# Redesigning a nanobody against a DUF1643 domain protein

The surface covered by the nanobody consisted of a helix, the loop following it, and a neighboring helix end and loop. It offered aromatic and aliphatic side chains, charged groups and exposed backbone, and belonged to a DUF1643 domain-containing protein from Flavobacteriaceae. Nothing was tested at the bench: all structures and changes in binding came from computation.

Target sequence: MSNEWIYKTNKDNTARYTLGKQGKRNLICIGINPHYAEPNNLDHTLKRVRNISKNNGYDGWLMLNLYPQRGRYAVNVIPSLQKQIISDNIYFIKEALTLNSYKDVWAAWGGDITEHKYFKYCLEEIYKVLNDDYNWMNYGDLAYKDTHPRHPSRTPDSLTFKKFDIAYYLKEIL

Starting nanobody sequence: QVQLQESGGGLVQAGGSLRLSCAASGNISSFYRLGWYRQAPGKEREFVAAIFKDGLTFYADSVKGRFTISRDNAKNTVYLQMNSLKPEDTAVYYCASSNLSYWGQGTQVTVSS

Computed backbone of the complex, before any changes:
Amino acid sequence: MSNEWIYKTNKDNTARYTLGKQGKRNLICIGINPHYAEPNNLDHTLKRVRNISKNNGYDGWLMLNLYPQRGRYAVNVIPSLQKQIISDNIYFIKEALTLNSYKDVWAAWGGDITEHKYFKYCLEEIYKVLNDDYNWMNYGDLAYKDTHPRHPSRTPDSLTFKKFDIAYYLKEIL
Amino acid sequence: QVQLQESGGGLVQAGGSLRLSCAASGNISSFYRLGWYRQAPGKEREFVAAIFKDGLTFYADSVKGRFTISRDNAKNTVYLQMNSLKPEDTAVYYCASSNLSYWGQGTQVTVSS
Repeated sequence: MSNEWIYKTNKDNTARYTLGKQGKRNLICIGINPHYAEPNNLDHTLKRVRNISKNNGYDGWLMLNLYPQRGRYAVNVIPSLQKQIISDNIYFIKEALTLNSYKDVWAAWGGDITEHKYFKYCLEEIYKVLNDDYNWMNYGDLAYKDTHPRHPSRTPDSLTFKKFDIAYYLKEIL
Repeated sequence: QVQLQESGGGLVQAGGSLRLSCAASGNISSFYRLGWYRQAPGKEREFVAAIFKDGLTFYADSVKGRFTISRDNAKNTVYLQMNSLKPEDTAVYYCASSNLSYWGQGTQVTVSS
């Protein structure tokens, strides 16, 4: 049935891989890492993702993140564990993509992508899954002198989606 | 532009087997994932199986253990081996690209009791 919740976490709820609503015209949004949001209890960021999606003609949305660990659990760990955490994120992203139709991808991680080198690796792994077969976009103008796509929490509702050149971004910016 | 061509459908008795093929051409980035979907008359299209370029597979619960998806990356061709077929598997089977924007014409599978 359309409008069902999409929601995947790890067992102890320290990571969230997917959160969204199934619709006929769906929008993927990619943030940096999740906070507390869950079905029927969205945080500020997810309320904005839902509302911006609706205002732009999407009746479904899917929130993904570069790194799946929630807020305070997003700490540096040994490389082998971090690789597993990232691999799990990619697994559940792939699962979500088999269940629903997606075409448009909203890049929304903000400038915080530069805070750790592993965020670039996360984005590269997601790009291998989505690649240029999807329509990459950002909401409004890029931040930091046309460098990084804006995070939803600090944008007005009146902006428009613009093409985001993900291949250029990965090669020349990060 | 992605082009998808299914083959291998037909009529088979319950308990029998069929092997479907999906040959993909066009933009190579669209071959990262290929999937099988099916639609019975009067029903919504449903997911059957998918395979990613790295070999990772996903199956609908209704076909797990009976169907096997595989991929020949050199040929950009995906196969669906369907064993222990049931009348409920009767449908048009469609091959679809990564973002589900491109679909083949479908191949009919009919399972008689």

Residues are numbered sequentially along each chain, rather than by an antibody convention. Initially, the nanobody's CDR2 lay along the target helix from Tyr91 to Thr98, and its framework also met Thr98. CDR1 reached target Leu97 and Val129, and CDR3 reached Ser101, Asp133 and Tyr134. Each round made replacements in the best nanobody so far, called the baseline.

## Round 1: Phe52→Ile

Predicted affinity decreased sharply with Phe52→Ile in CDR2. The phenyl ring had rested against target Lys94 and Thr98, and with isoleucine no reliable binding arrangement emerged. Both residues are hydrophobic, so the ring's reach or flat shape probably mattered. The baseline was unchanged.

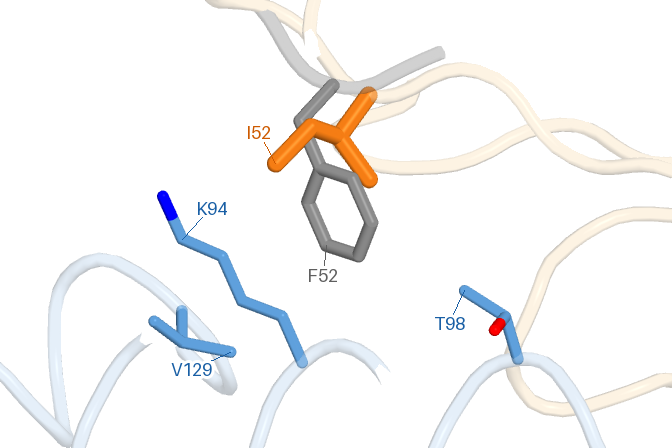
Phe52→Ile near target Lys94, Thr98 and Val129, with the old side chain gray, the new one orange and target residues blue. In every panel, a dashed line is a polar contact in that particular model; the text follows the consensus of the predictions, so the two can differ.

## Round 2: Ser30→Thr and Asn99→His

Ser30→Thr in CDR1 with Asn99→His in CDR3 was disfavored by the calculation. Ser30 had grazed target Asp133, whereas threonine made no lasting contact. His99 preserved asparagine's hydrogen bond to the Asp133 backbone and its packing on Tyr134, adding contacts with target Ser101 and Lys103. However, nanobody Phe58 lost touch with target Thr98. Neither replacement could be blamed individually, and both were dropped.

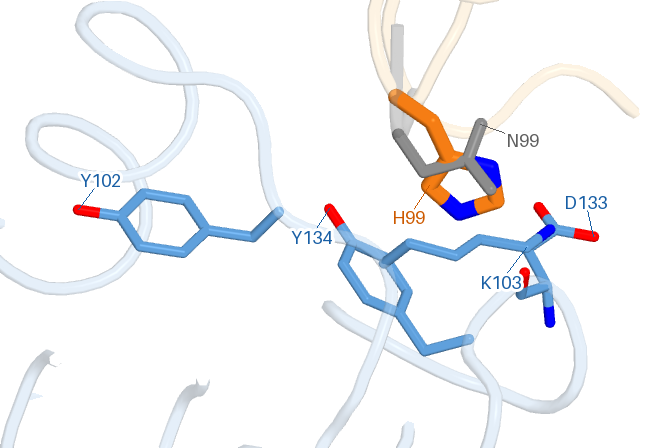
Asn99→His beside target Tyr102, Lys103, Asp133 and Tyr134.

## Round 3: Asp54→Asn

With Asp54→Asn in CDR2, the nanobody was predicted to bind far worse. Aspartate had formed a salt bridge with target Lys94. Its amide counterpart, similar in size but neutral, left the complex without a dependable pose, suggesting that the charge helped position this loop. Asp54 stayed.

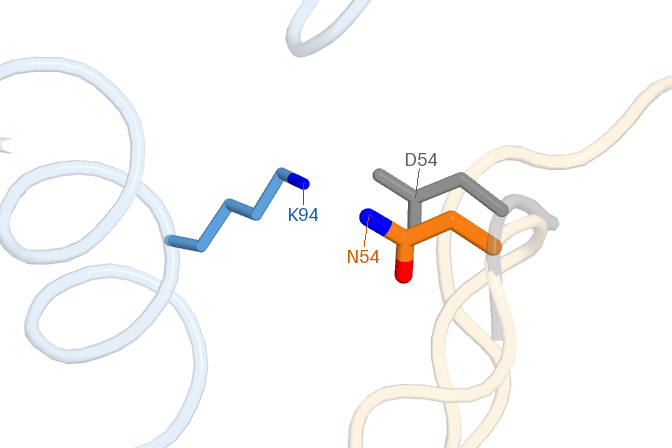
Asp54→Asn opposite target Lys94.

## Round 4: Ala50→Gln and Phe52→Tyr

The CDR2 pair Ala50→Gln and Phe52→Tyr was inferior by the score. Gln50 lay against target Thr98, as alanine had. Tyr52 still packed on Lys94 and hydrogen-bonded to its backbone, but gave up Thr98. Elsewhere, nanobody Arg33 gained a hydrogen bond to target Tyr134, and Leu56 reached Lys94. Burying additional polar groups may have cost more than these contacts repaid. The pair was discarded.

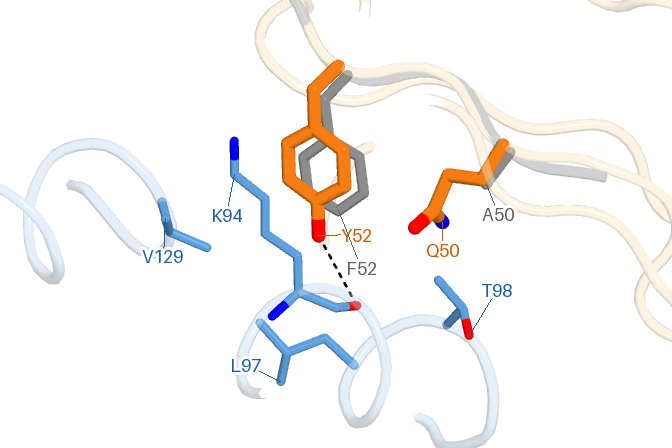
Ala50→Gln and Phe52→Tyr near target Lys94, Leu97, Thr98 and Val129.

## Round 5: Ser29→His and Leu100→Arg

Predicted affinity increased with Ser29→His in CDR1 and Leu100→Arg in CDR3. Ser29 had only brushed target Asp133, while histidine packed on Asn131. Arg100 retained leucine's contact with target Ser101 and added hydrogen bonds to the backbone of target Leu97, Thr98 and Asn100. Carbonyls left unpaired at the end of a helix suit arginine's positively charged donor group, a plausible source of the gain, although neither replacement was tried alone.

Nanobody Arg33 and Tyr37 lost their hydrogen bonds to that backbone, Phe52 left target Thr98, and Leu56 picked up Lys94. This design became the baseline.

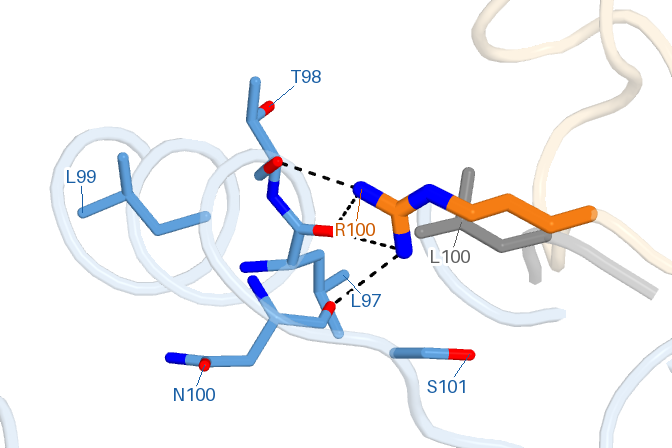
Leu100→Arg beside the target segment from Leu97 to Ser101.

## Round 6: Phe58→Ile

Phe58→Ile in CDR2 was expected to reduce affinity greatly. The ring had spanned target Tyr91, Lys94, Glu95 and Thr98, covering successive helical turns. Isoleucine, branched close to the backbone, may have fitted this surface poorly; the model could no longer place the nanobody with confidence. Phe58 was retained.

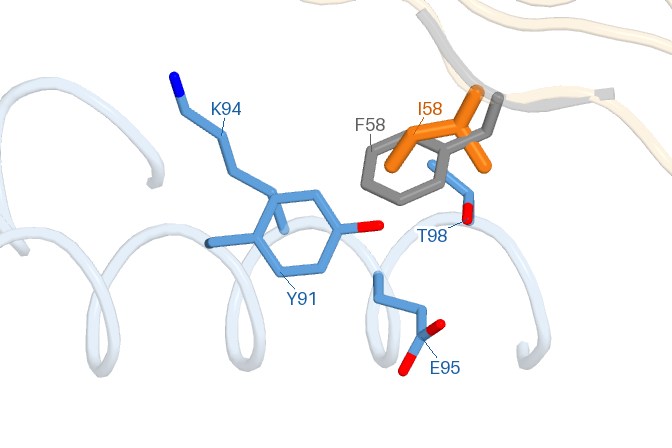
Phe58→Ile against target Tyr91, Lys94, Glu95 and Thr98.

## Round 7: Arg33→Gln

Arg33→Gln in CDR1 left predicted affinity essentially unchanged. In this baseline, arginine only skimmed target Leu97 and Thr98, and glutamine did likewise. The positive charge apparently contributed little here, and the replacement was not adopted.

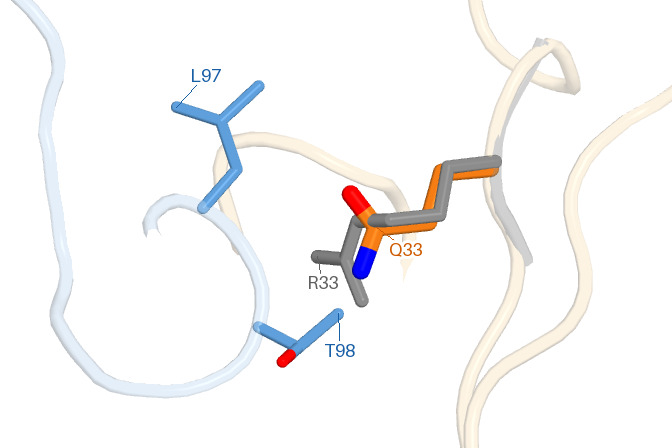
Arg33→Gln near target Leu97 and Thr98.

## Round 8: Arg33→Phe and Asn99→Thr

The calculation favored Arg33→Phe in CDR1 combined with Asn99→Thr in CDR3. Phenylalanine turned a marginal contact into packing on target Thr98, whose methyl group suits a nonpolar partner. Thr99 kept the Tyr134 contact, hydrogen-bonded to target Asp133 itself in place of its backbone, and packed on Asp133 and Lys103. Its own backbone bonded to target Ser101, while nanobody His29 reached target Asp132. Either replacement could have contributed, and both entered the baseline.

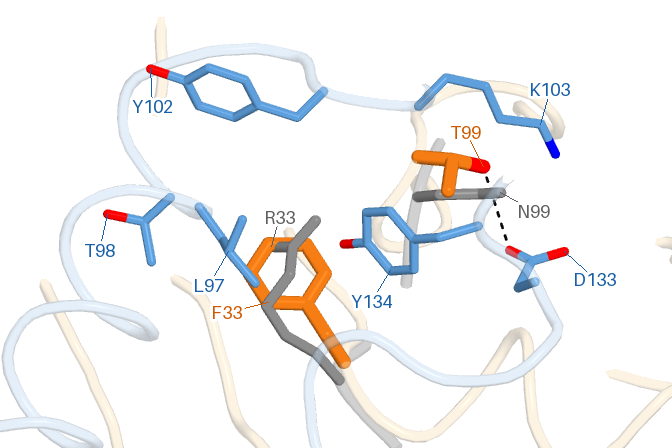
Arg33→Phe and Asn99→Thr among target Leu97, Thr98, Lys103, Asp133 and Tyr134.

## Round 9: Phe52→Val and Phe58→Leu

A steep decrease in predicted affinity followed Phe52→Val and Phe58→Leu in CDR2. Both rings had contacted target Lys94, with Phe58 also covering Tyr91, Glu95 and Thr98. Smaller aliphatic side chains yielded no credible complex, echoing the isoleucine results at these positions. Both phenylalanines stayed.

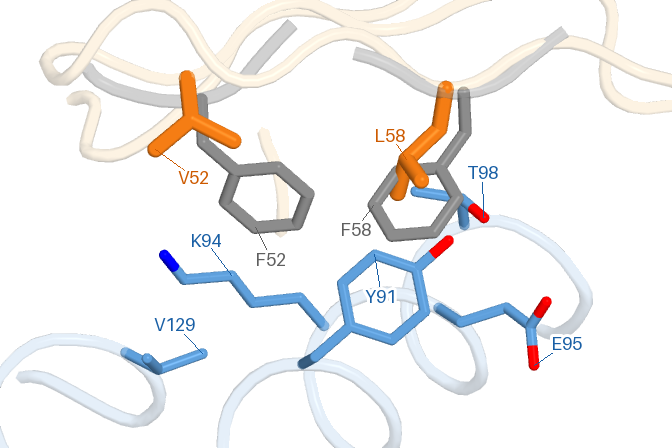
Phe52→Val and Phe58→Leu near target Tyr91, Lys94, Glu95, Thr98 and Val129.

## Round 10: Asp54→Ser and Leu56→Ile

The variant carrying Asp54→Ser and Leu56→Ile in CDR2 was predicted to bind worse. Serine exchanged the salt bridge to target Lys94 for a hydrogen bond, and Ile56 kept Tyr91 but lost Lys94. Nanobody Tyr37 and Phe47 gained contacts with target Thr98 and Leu99, respectively, while His29 lost Asp132 and Thr99 lost its hydrogen bond to Asp133. A looser hold on Lys94 was a plausible cause, though the contacts did not reveal why this variant fared less badly than Asn54. The baseline stood.

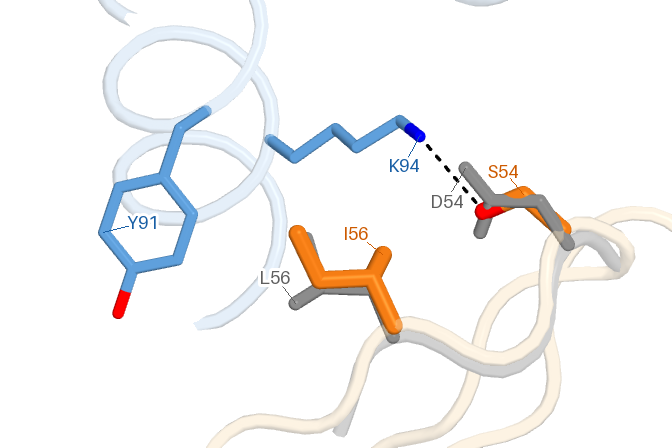
Asp54→Ser and Leu56→Ile facing target Tyr91 and Lys94.

## Round 11: Phe58→Trp and Arg100→Asn

Phe58→Trp in CDR2 together with Arg100→Asn in CDR3 was strongly disfavored by the calculation, and no convincing pose remained. Tryptophan may have been too bulky for phenylalanine's place between target Tyr91 and Thr98, or asparagine too short to reach the target backbone that arginine had bonded. The effects could not be separated, and neither replacement was kept.

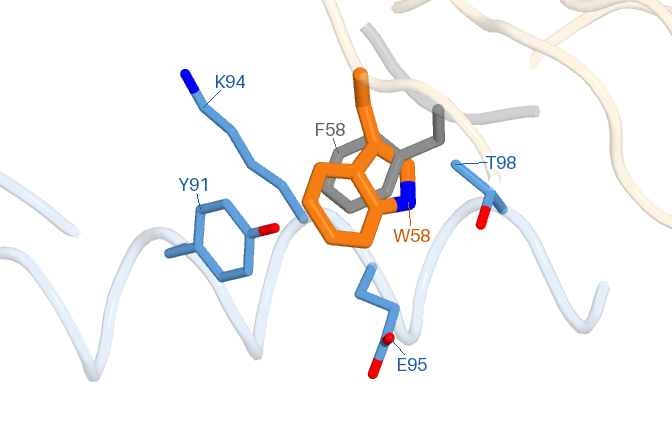
Phe58→Trp beside target Tyr91, Lys94, Glu95 and Thr98.

## Round 12: Tyr32→Ala

Tyr32→Ala in CDR1 was expected to enhance affinity. Tyrosine had packed against target Lys94, Lys128 and Val129; alanine surrendered those contacts but bonded to Asp133 through its backbone. Nanobody Phe52 now reached target Val129, Tyr37 regained its hydrogen bond to the Thr98 backbone, and Phe47 met Leu99, although His29 let go of Asn131 and Asp132. Removing the large ring apparently let the rest of the interface seat better. Ala32 joined the baseline.

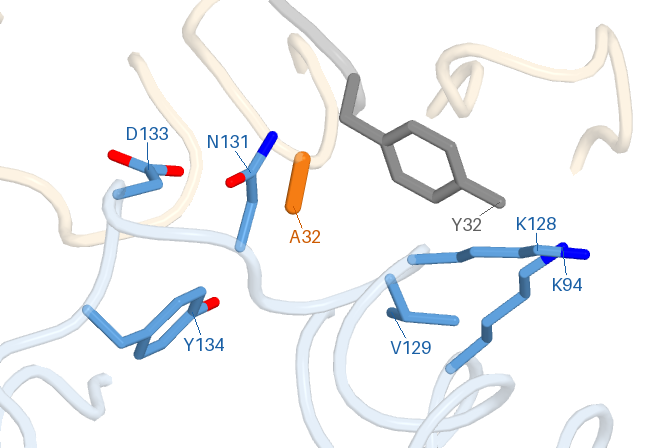
Tyr32→Ala near target Lys94, Lys128, Val129 and Asp133.

## Round 13: Phe31→Ile

By the score, Phe31→Ile in CDR1 was about equal to the baseline. Both side chains had only a glancing contact with target Asp133, consistent with a peripheral position. Nanobody Ala32 lost its bond to Asp133 and Phe52 lost target Val129, at no evident cost. Phe31 remained.

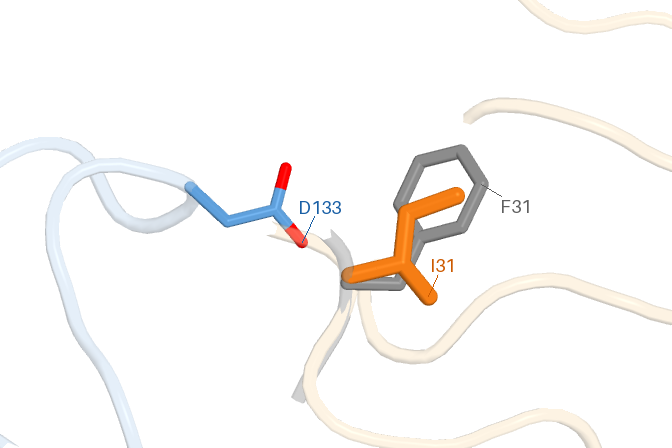
Phe31→Ile next to target Asp133.

## Round 14: Phe52→Asn and Arg100→Gly

Predicted affinity decreased drastically with Phe52→Asn in CDR2 and Arg100→Gly in CDR3. One removed the ring lying on target Lys94, Thr98 and Val129, and the other removed the side chain bonding to the end of the helix. Either loss might have explained why no well-defined complex was found. The baseline was kept.

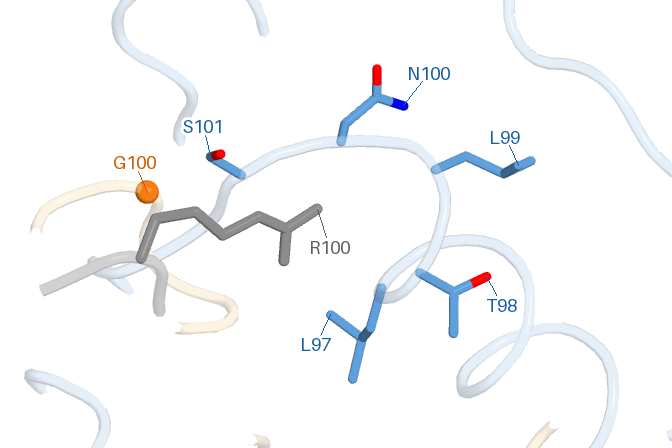
Arg100→Gly beside target Leu97, Thr98, Leu99, Asn100 and Ser101.

## Round 15: Phe33→Glu

Phe33→Glu in CDR1 was markedly inferior by the score. Phenylalanine by now packed on target Leu97 and Thr98, which glutamate hardly reached. Nanobody Tyr37 and Phe47 lost their respective contacts with target Thr98 and Leu99, while Ser30 gained a hydrogen bond to Asp133. A carboxylate probably suited this patch of nonpolar groups and backbone carbonyls poorly, and it was rejected.

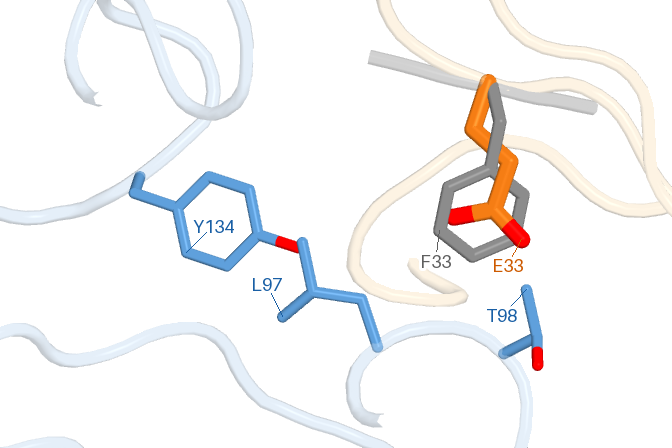
Phe33→Glu near target Leu97, Thr98 and Tyr134.

## Round 16: Phe33→Val

With Phe33→Val, the nanobody was predicted to bind much worse. Valine made no persistent contact where the ring had met target Leu97 and Thr98, and the same Tyr37 and Phe47 framework contacts disappeared. The position seemed to need reach as well as hydrophobicity, so Phe33 stayed.

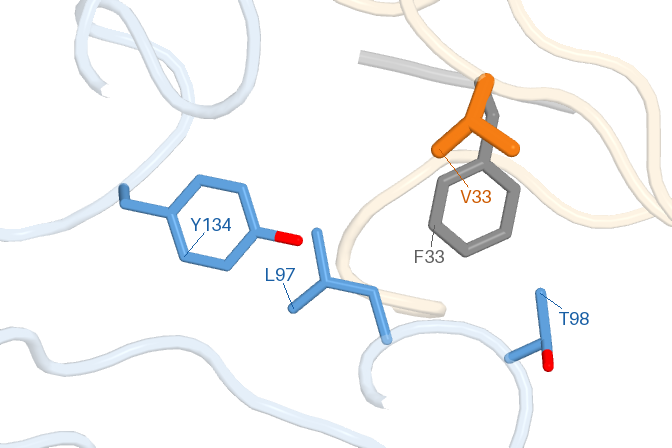
Phe33→Val opposite target Leu97, Thr98 and Tyr134.

## Round 17: Phe58→Gly

Phe58→Gly in CDR2 was expected to reduce affinity. Packing on target Tyr91, Lys94 and Glu95 vanished, and nearby nanobody Leu56 also lost Tyr91. The penalty was milder than with isoleucine, so lost packing alone could not explain both results. An ill-fitting side chain may have been worse than none, or the newer baseline more tolerant. Glycine was not adopted.

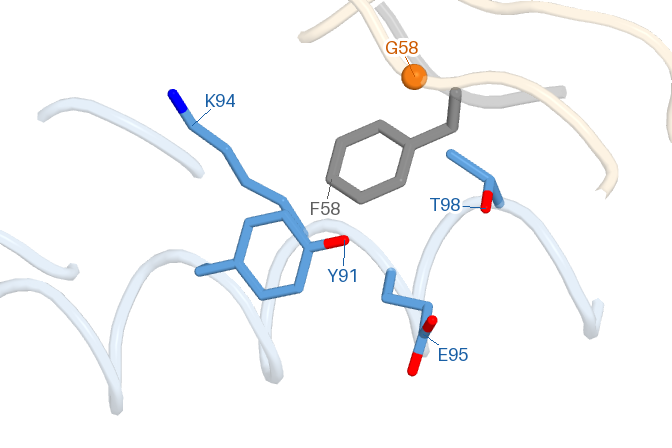
Phe58→Gly across from target Tyr91, Lys94, Glu95 and Thr98.

## Round 18: Ser98→Met

The calculation heavily disfavored Ser98→Met in CDR3. Serine had hydrogen-bonded to target Asp133, whereas methionine packed on Leu97, Val129 and Tyr134. Meanwhile, nanobody Ala32 lost its bond to target Asp133, Phe33 lost Leu97, and Tyr37 lost its bond to the Thr98 backbone. The longer side chain probably displaced its neighbors while removing a polar partner for the aspartate. Ser98 was retained.

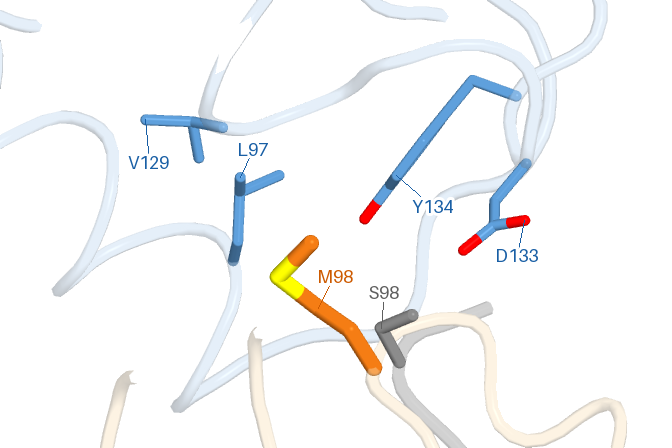
Ser98→Met among target Leu97, Val129, Asp133 and Tyr134.

## The resulting design

The best design was that of round 12, carrying Ser29→His, Tyr32→Ala, Arg33→Phe, Asn99→Thr and Leu100→Arg. It was predicted to bind far better than the starting nanobody, with a confidently modelled interface.

Final nanobody sequence: QVQLQESGGGLVQAGGSLRLSCAASGNIHSFAFLGWYRQAPGKEREFVAAIFKDGLTFYADSVKGRFTISRDNAKNTVYLQMNSLKPEDTAVYYCASSTRSYWGQGTQVTVSS

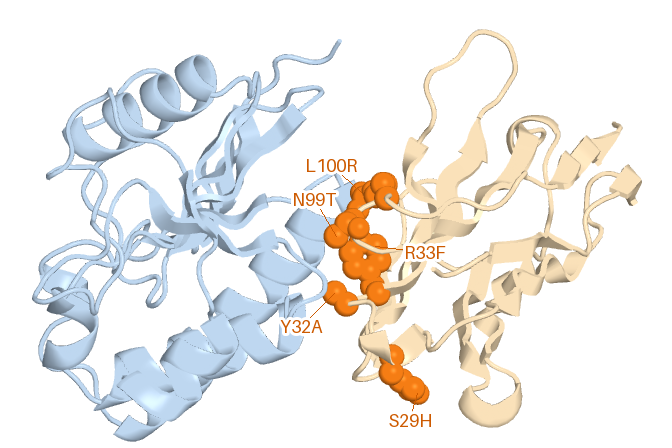
The final complex, with the target pale blue, the nanobody pale orange and side chains differing from the start as orange spheres.

## What the predictions favored on this target

Along the target helix from Tyr91 to Thr98, the predictions favored phenylalanine at nanobody positions 33, 52 and 58, and the negative charge of Asp54 opposite target Lys94. Nanobody Leu56, Ala50 and framework Tyr37 and Phe47 completed this face. At the helix end, a long hydrogen-bond donor, nanobody Arg100, appeared well suited to the exposed backbone, although it was only ever changed alongside another residue.

Around target Asp133, the preferred nanobody residues were small: alanine at 32, serine at 98 and, on less direct evidence, threonine at 99. Nanobody position 31 tolerated isoleucine, and His29 ended without a steady contact.

The predictions argued against exchanging the three central rings for smaller side chains, neutralizing Asp54, placing an acid at 33, or adding bulk at 32 or 98. They favored side chains that let their neighbors fit, even when a larger residue would itself have touched more of the target.